# Designing a minibinder for a DUF1990 domain-containing protein

The target was a DUF1990 domain-containing protein from Eurotiales.

Target sequence: MAIETQIEIAAAPSRVREIVRNPFPFFSCRRLKHFKQLLDFSKYPQWHTSLIKLLEPEDNSKSFSSLQPGDKIKCNIDGMEFVADIMANTEKLFQWQGPLVYSLISGLHSFHFESANNDGSSTIFRQTEKFTGPIAFLMVPSLLGRKLLGQYNRFNRELKVYAEGSG

Starting minibinder: EDEAERFIRIFARFLAMLLGGADPDSIHKFIFEDFKGAPDDVFSFFFKMFGDDEDLEDLRKALSNDPEDRKKLKSVYDMLKRRLNQ

The two are predicted to dock like this:
């Protein structure tokens, strides 16, 4: 079972990829709650809580750009913390494999960065999830996948706004 | 009781209600009352999956309209029950 979304972004694939590989600047609502005890955080906008609330290398000495297949990332998905395996980190694909959560479901999460035109100024950004496990058959967009589909499309729209409007 | 075991017990109870044809109000009450005191990550996961009546009704319709999906869900329920007995 798979969820597939896409959006065209008027920014170069390398720009979009850089933003996605460091997602916390534009999904900082959950991080800001943790840091709200500091004086200056009242000026950050309130963002919709996304499914992906934390994404960072397990090895603190590594950057996202240096991650290779076999490296691990720490994830917080809706408050659940787990460690995922990097499967790809190329110019066109950033992909990780989550563990089998509660013996029920695992996800292969993929970000694709394709040129939308010949001059490299636009990106077809795809975000996909392939589910496996005992309840994977429920993850269709008409059932349990509906809210995830909405959350992935929201992520895509937020990414588009940030990538096109950030100076 | 660890967090995974609690989730599995709650989810098995939820599946039993679905398979037994419990009405949406009963399932909704279970979600909001029996998750009380659950860790935030367990509650968030269930709430995002089953958090409103539209989601529950769509799931109930899918199971009544597709005997194969109902069989698959029964198999998941049986698997969870076996795990809880370990």

All structures and binding changes described here were predicted by computation, and none was observed experimentally.

## Contacts on helices 1, 3 and 5

The first variant was A4I+F7Y+K48T. Binder Ala4 and Phe7 rested against target Tyr102, Phe7 also met target Leu104, and Lys48 formed a salt bridge with target Asp78. It underperformed badly in silico against the starting design, which remained the reference. No reliable binding pose emerged, leaving the cause unclear.

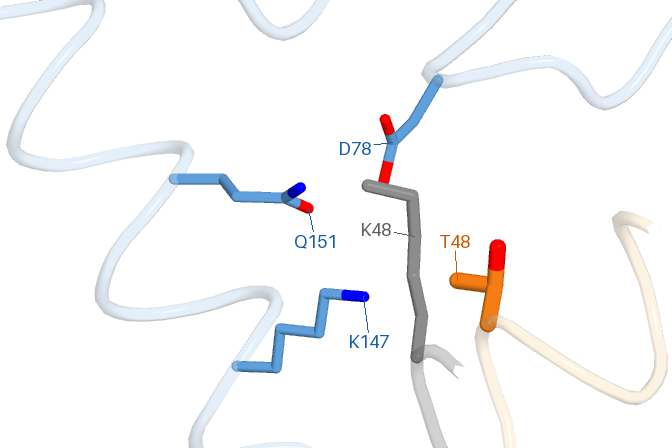
K48T near target Asp78, Lys147 and Gln151, with the old side chain gray, the new one orange and target residues blue. Here and below, any dashes link polar atoms that lie close in one sampled model; the text counts only contacts that most of the models share.

D69E+R83L altered helix 5, where Asp69 lay against target Phe137 and Arg83 hydrogen-bonded to target Ser103. The calculation strongly disfavored the pair. Again the binder could not be placed with confidence, so contacts offered no explanation.

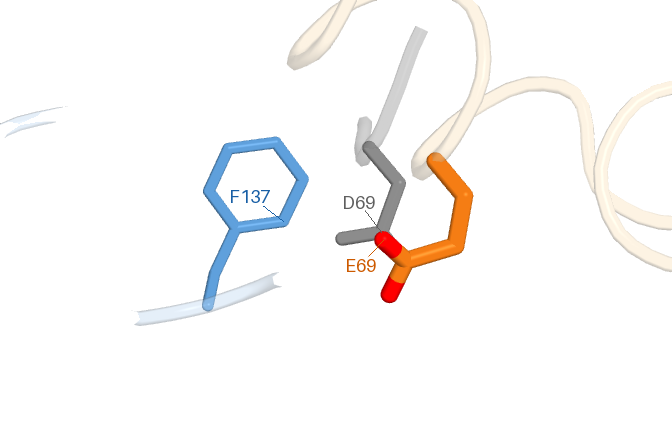
D69E beside target Phe137.

F7Y+E54S changed Phe7, the neighbor of target Tyr102 and Leu104, and Glu54, which paired with target Arg146. It was expected to reduce affinity. Tyr7 only grazed the tyrosine, Ser54 hardly reached the arginine, and binder Asp52 and Asp55 lost their salt bridges to target Lys147. A hydroxyl may fit poorly in the hydrophobic contact at position 7, though the lost charge pairs could also have mattered.

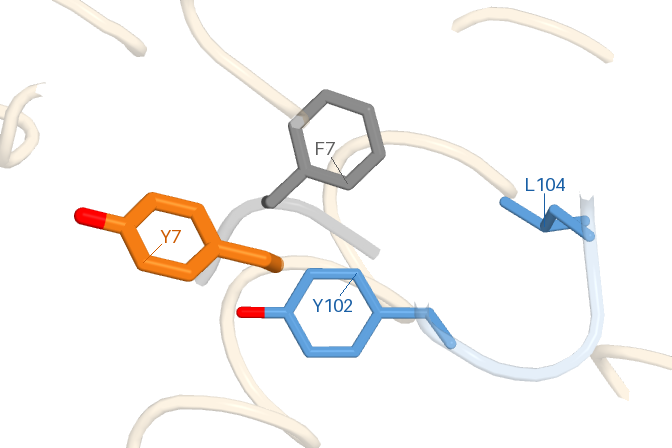
F7Y with target Tyr102 and Leu104.

D41M+K48Q+K72F replaced Asp41, which met target Gly79 and Met80; Lys48, the partner of target Asp78; and Lys72, which leaned on target Phe137. This was predicted to be very harmful. The binder adopted another pose, with Met41 at target Tyr102, Gln48 at target Lys147, and Phe72 at target Val140 and Leu143. Those contacts apparently could not make up for the original arrangement.

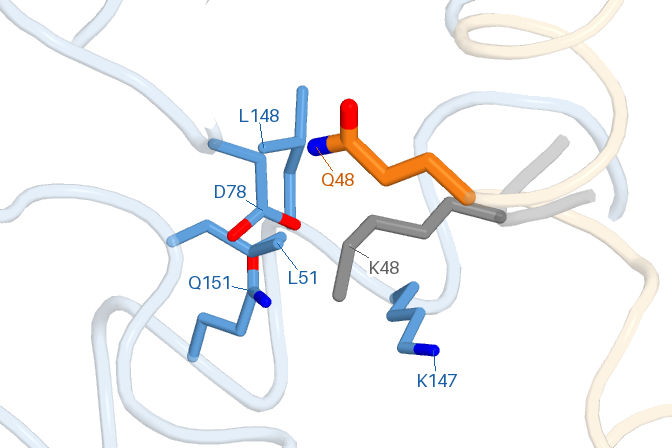
K48Q with target residues including Asp78, Lys147 and Gln151.

In A4Q+I8Y+D41S, the outgoing Ala4 touched target Tyr102, Ile8 just brushed it, and Asp41 sat against target Gly79 and Met80. The variant outperformed the start in silico and became the reference. Gln4 kept its contact, while Tyr8 both lay against target Tyr102 and hydrogen-bonded to its backbone. Ser41 made only faint contacts, including one with target Glu81. Tyrosine's combination of ring and hydroxyl plausibly helped, as might removing an acid near that glutamate, but no replacement was tested alone.

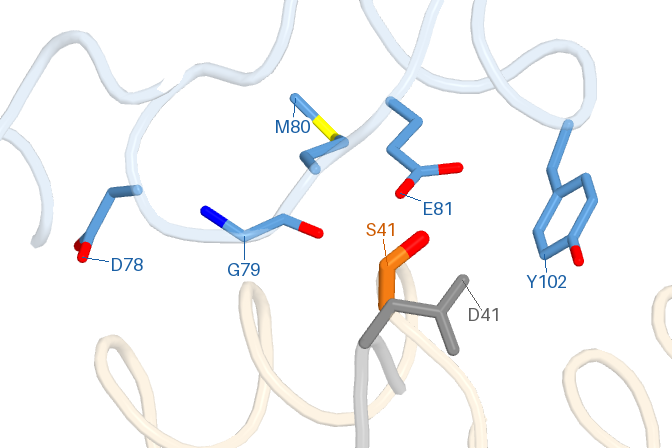
D41S among target Asp78, Gly79, Met80, Glu81 and Tyr102.

## Around target Met80, Asp78 and Tyr102

F45K+D55I+R83F removed Phe45 from target Met80, Asp55 from its salt bridges with target Arg146 and Lys147, and Arg83 from its hydrogen bond with target Ser103. The calculation disfavored it. Lys45 and Ile55 merely skimmed the target, Phe83 found no lasting partner, and binder Val42, Lys48 and Met49 also lost interactions. One possible cost was trading an aromatic ring for a charge beside a methionine.

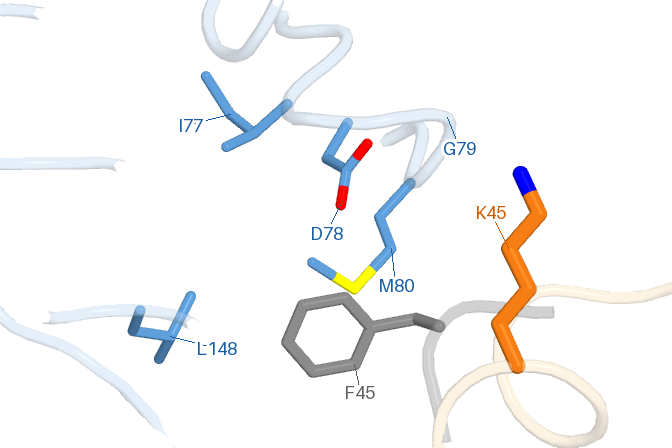
F45K near target Asp78, Gly79 and Met80.

Next came K48Y+M79L. Lys48 held target Asp78 through a salt bridge and a hydrogen bond to its backbone, whereas Met79 lightly touched target Ser103 and Leu104. The pair was expected to reduce affinity. Tyr48 engaged target Lys147 instead, and Leu79 had no stable contact. Like the earlier threonine and glutamine, tyrosine lacked the positive charge that suits an aspartate, a plausible shared weakness.

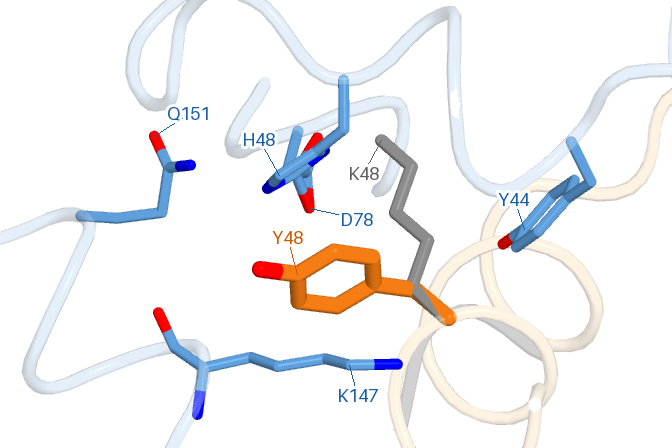
K48Y with target Asp78, Lys147 and nearby residues, the old binder overlaid on the new pose.

F7Y+Y8A changed both rings lying against target Tyr102, where Phe7 also reached target Leu104 and Tyr8 supplied a hydrogen bond. It underperformed by a wide margin in silico. Tyr7 lost the leucine, and Ala8 gave up the hydrogen bond and most of its contact. New contacts elsewhere did not compensate, suggesting that this aromatic pair was an anchor.

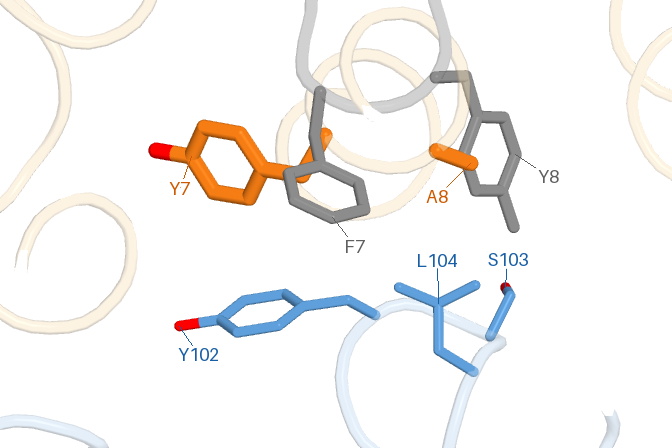
F7Y+Y8A with target Tyr102, Ser103 and Leu104.

F7L+F46W swapped Phe7, at target Tyr102 and Leu104, and Phe46, at target Ile135. This was predicted to be harmful. Leu7 retained only the tyrosine, and Trp46 held no steady contact. Both replacements were hydrophobic, so shape was probably the problem.

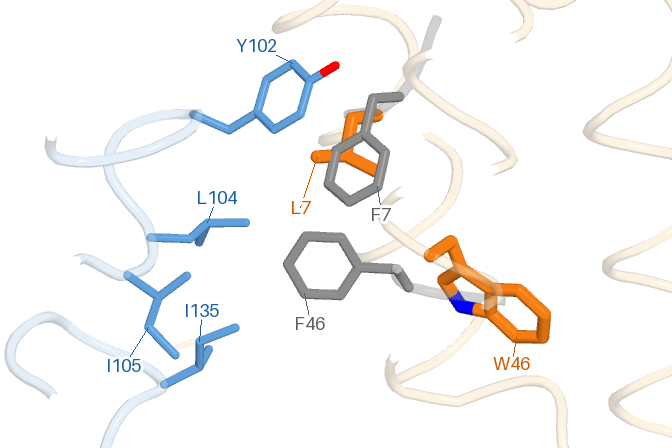
F7L+F46W with target Tyr102, Leu104, Ile105 and Ile135.

F45V+E54W replaced Phe45 beside target Met80 and Glu54 beside target Arg146. It was disfavored by the calculation. Val45 seemed too short to reach the target, Trp54 met target Leu144, and binder Asp55 lost its salt bridges. Either replacement could have been responsible.

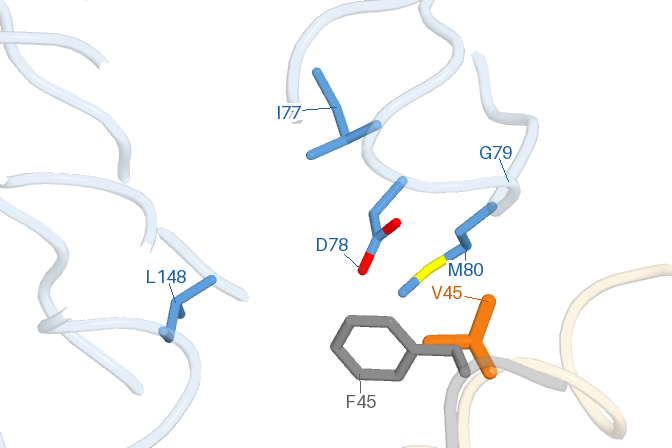
F45V near target Ile77, Gly79 and Met80.

E3P+F45K+R83F involved Glu3, at the fringe of target Tyr102, along with Phe45 at target Met80 and Arg83 at target Ser103. The variant underperformed in silico. Pro3 stayed peripheral and Phe83 disengaged. Lys45 did reach target Gly79 and Met80, but binder Lys48 again lost its hydrogen bond. Lysine was probably a poor substitute for the ring, although proline may also have disturbed helix 1.

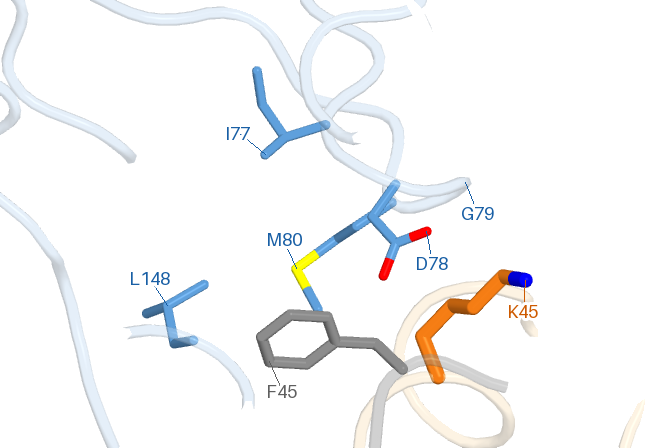
F45K with target Asp78, Gly79, Met80 and Leu148.

Q4R+D40N changed Gln4, which rested on target Tyr102, and Asp40, which scarcely reached it. The pair was predicted to be harmless but brought no gain, so the reference stood. Contacts were similar, perhaps because arginine, like glutamine, can lay its methylene groups along a ring.

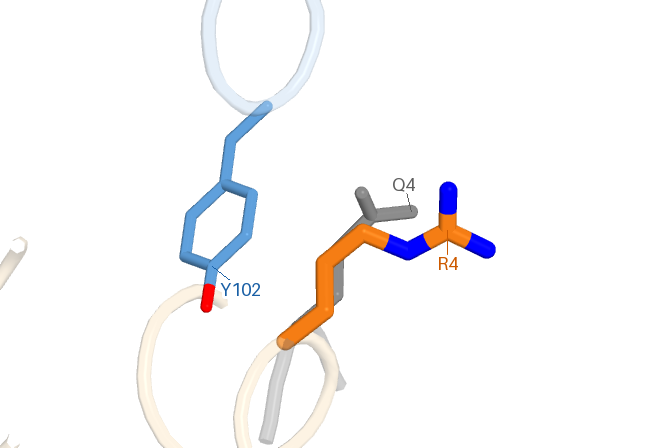
Q4R beside target Tyr102.

## Along target Ile135 to Lys147

F46M+D55I+R83F replaced Phe46 at target Ile135, the salt-bridging Asp55 at target Arg146 and Lys147, and Arg83 at target Ser103. Predicted affinity was essentially unchanged, and the variant was not kept. Met46 made slight contact and Phe83 no steady one, while Ile55 settled against target Leu144, perhaps offsetting the lost charge pairs. This tolerance pointed to F45K as the likelier liability in F45K+D55I+R83F.

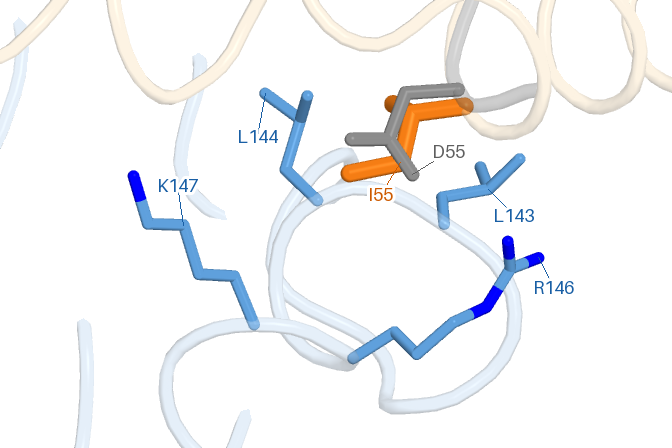
D55I among target Leu143, Leu144, Arg146 and Lys147.

S41Y+L73Y enlarged Ser41, loosely adjacent to target Gly79, Met80 and Glu81, and Leu73, which pressed against target Phe137. It was expected to reduce affinity sharply. The model found no dependable pose; crowding by either tyrosine was possible but unconfirmed.

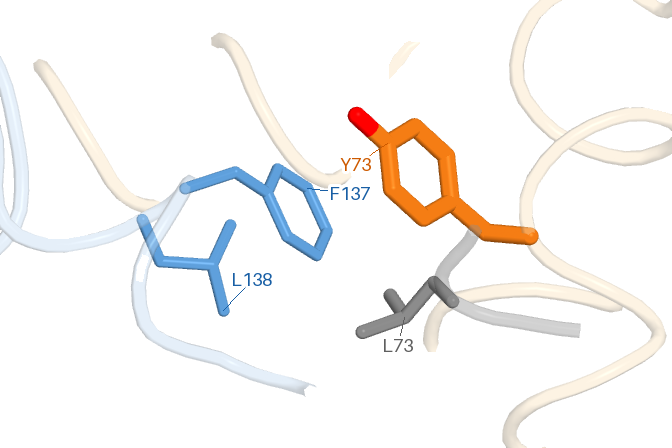
L73Y near target Phe137 and Leu138, with the variant overlaid on the earlier design's pose.

D69F+L73M changed Asp69 and Leu73, both in contact with target Phe137. It was expected to enhance affinity and became the new reference. Phe69 spread across target Phe137, Leu138 and Leu143, and Met73 reached the first two of these. An aromatic ring and a flexible methionine likely covered this oily patch better than the old pair with its carboxylate. Contacts also shifted elsewhere, with binder Gln4 gaining a hydrogen bond to target Ser103.

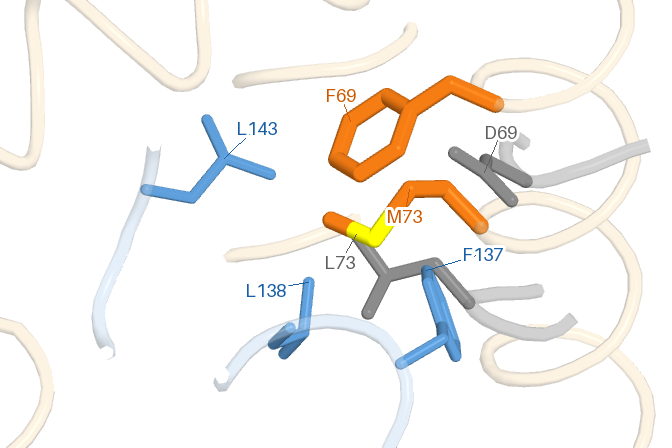
D69F+L73M with target Phe137, Leu138 and Leu143.

E54G+L59I+K72Q altered the Glu54 salt bridge to target Arg146, the Leu59 contact with target Leu144, and the Lys72 contact with target Phe137. The calculation was indifferent, and the reference stayed. Gly54 and Ile59 made only glancing contacts, while Gln72 still met the phenylalanine. The Glu54 salt bridge therefore appeared dispensable, at least in this background.

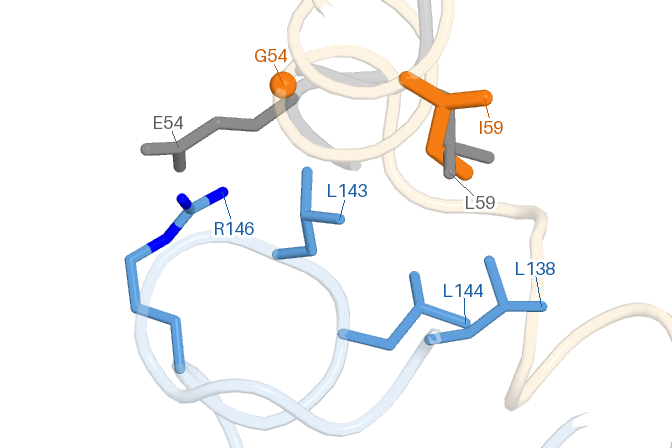
L59I+E54G near target Leu138, Leu143, Leu144 and Arg146.

D55I+R83F replaced Asp55, now touching target Leu144 and paired with target Arg146, and Arg83, hydrogen-bonded to the backbone of target Ser103. It performed about as well as the reference in silico and was not adopted. Ile55 kept the leucine contact and Phe83 had no steady partner. Binder Met49 gained contacts with target Ile135 and Leu144, which may have balanced the polar losses.

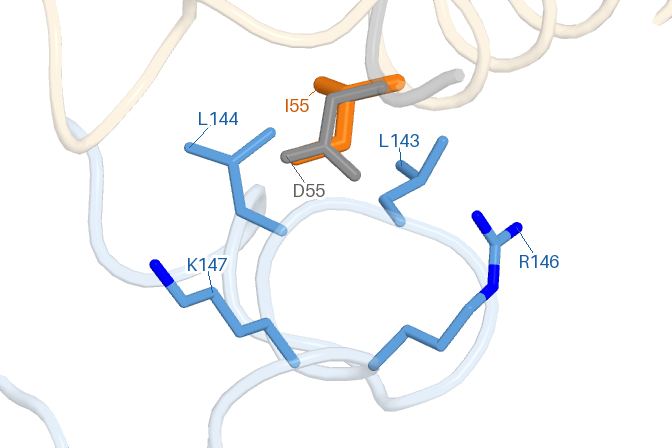
D55I with target Leu143, Leu144, Arg146 and Lys147.

## What the target asks of a binder

The best design carried A4Q+I8Y+D41S and D69F+L73M. It far outperformed the start in silico, with a confidently modelled interface.

Final sequence: EDEQERFYRIFARFLAMLLGGADPDSIHKFIFEDFKGAPDSVFSFFFKMFGDDEDLEDLRKALSNDPEFRKKMKSVYDMLKRRLNQ

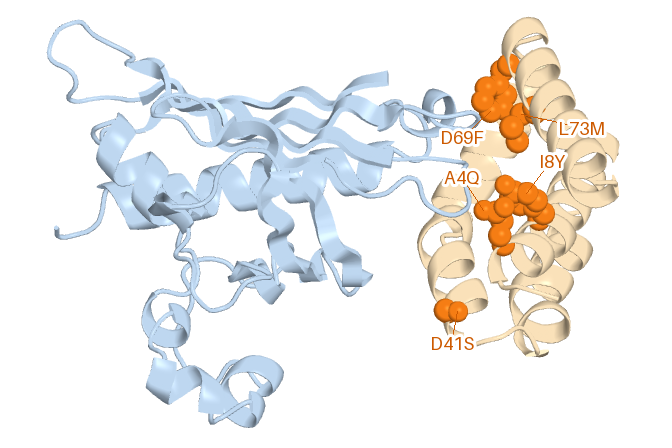
The final complex, with the target pale blue, the binder pale orange and side chains that differ from the start as orange spheres.

The predictions favored covering the target's exposed hydrophobic residues with well-fitted side chains, though replacements always came in groups and their individual roles were inferred. Around target Tyr102 and Leu104, that meant binder Phe7 and the hydrogen-bonding Tyr8, flanked by Phe11 and a long polar residue at position 4. Over target Phe137, Leu138 and Leu143, it meant binder Phe69 with Met73. Near target Met80 and Asp78, the preference was for aromatic Phe45, positively charged Lys48 and a small residue at position 41. Binder Met49, Phe50 and Val76 added hydrophobic contacts but were never varied.

The polar contacts of binder positions 54, 55 and 83 looked negotiable. The calculation disfavored every variant that replaced Phe7, Tyr8, Phe45 or Lys48, put a bulky residue at position 41, or introduced Glu69, Phe72 or Tyr73, making those the changes to avoid.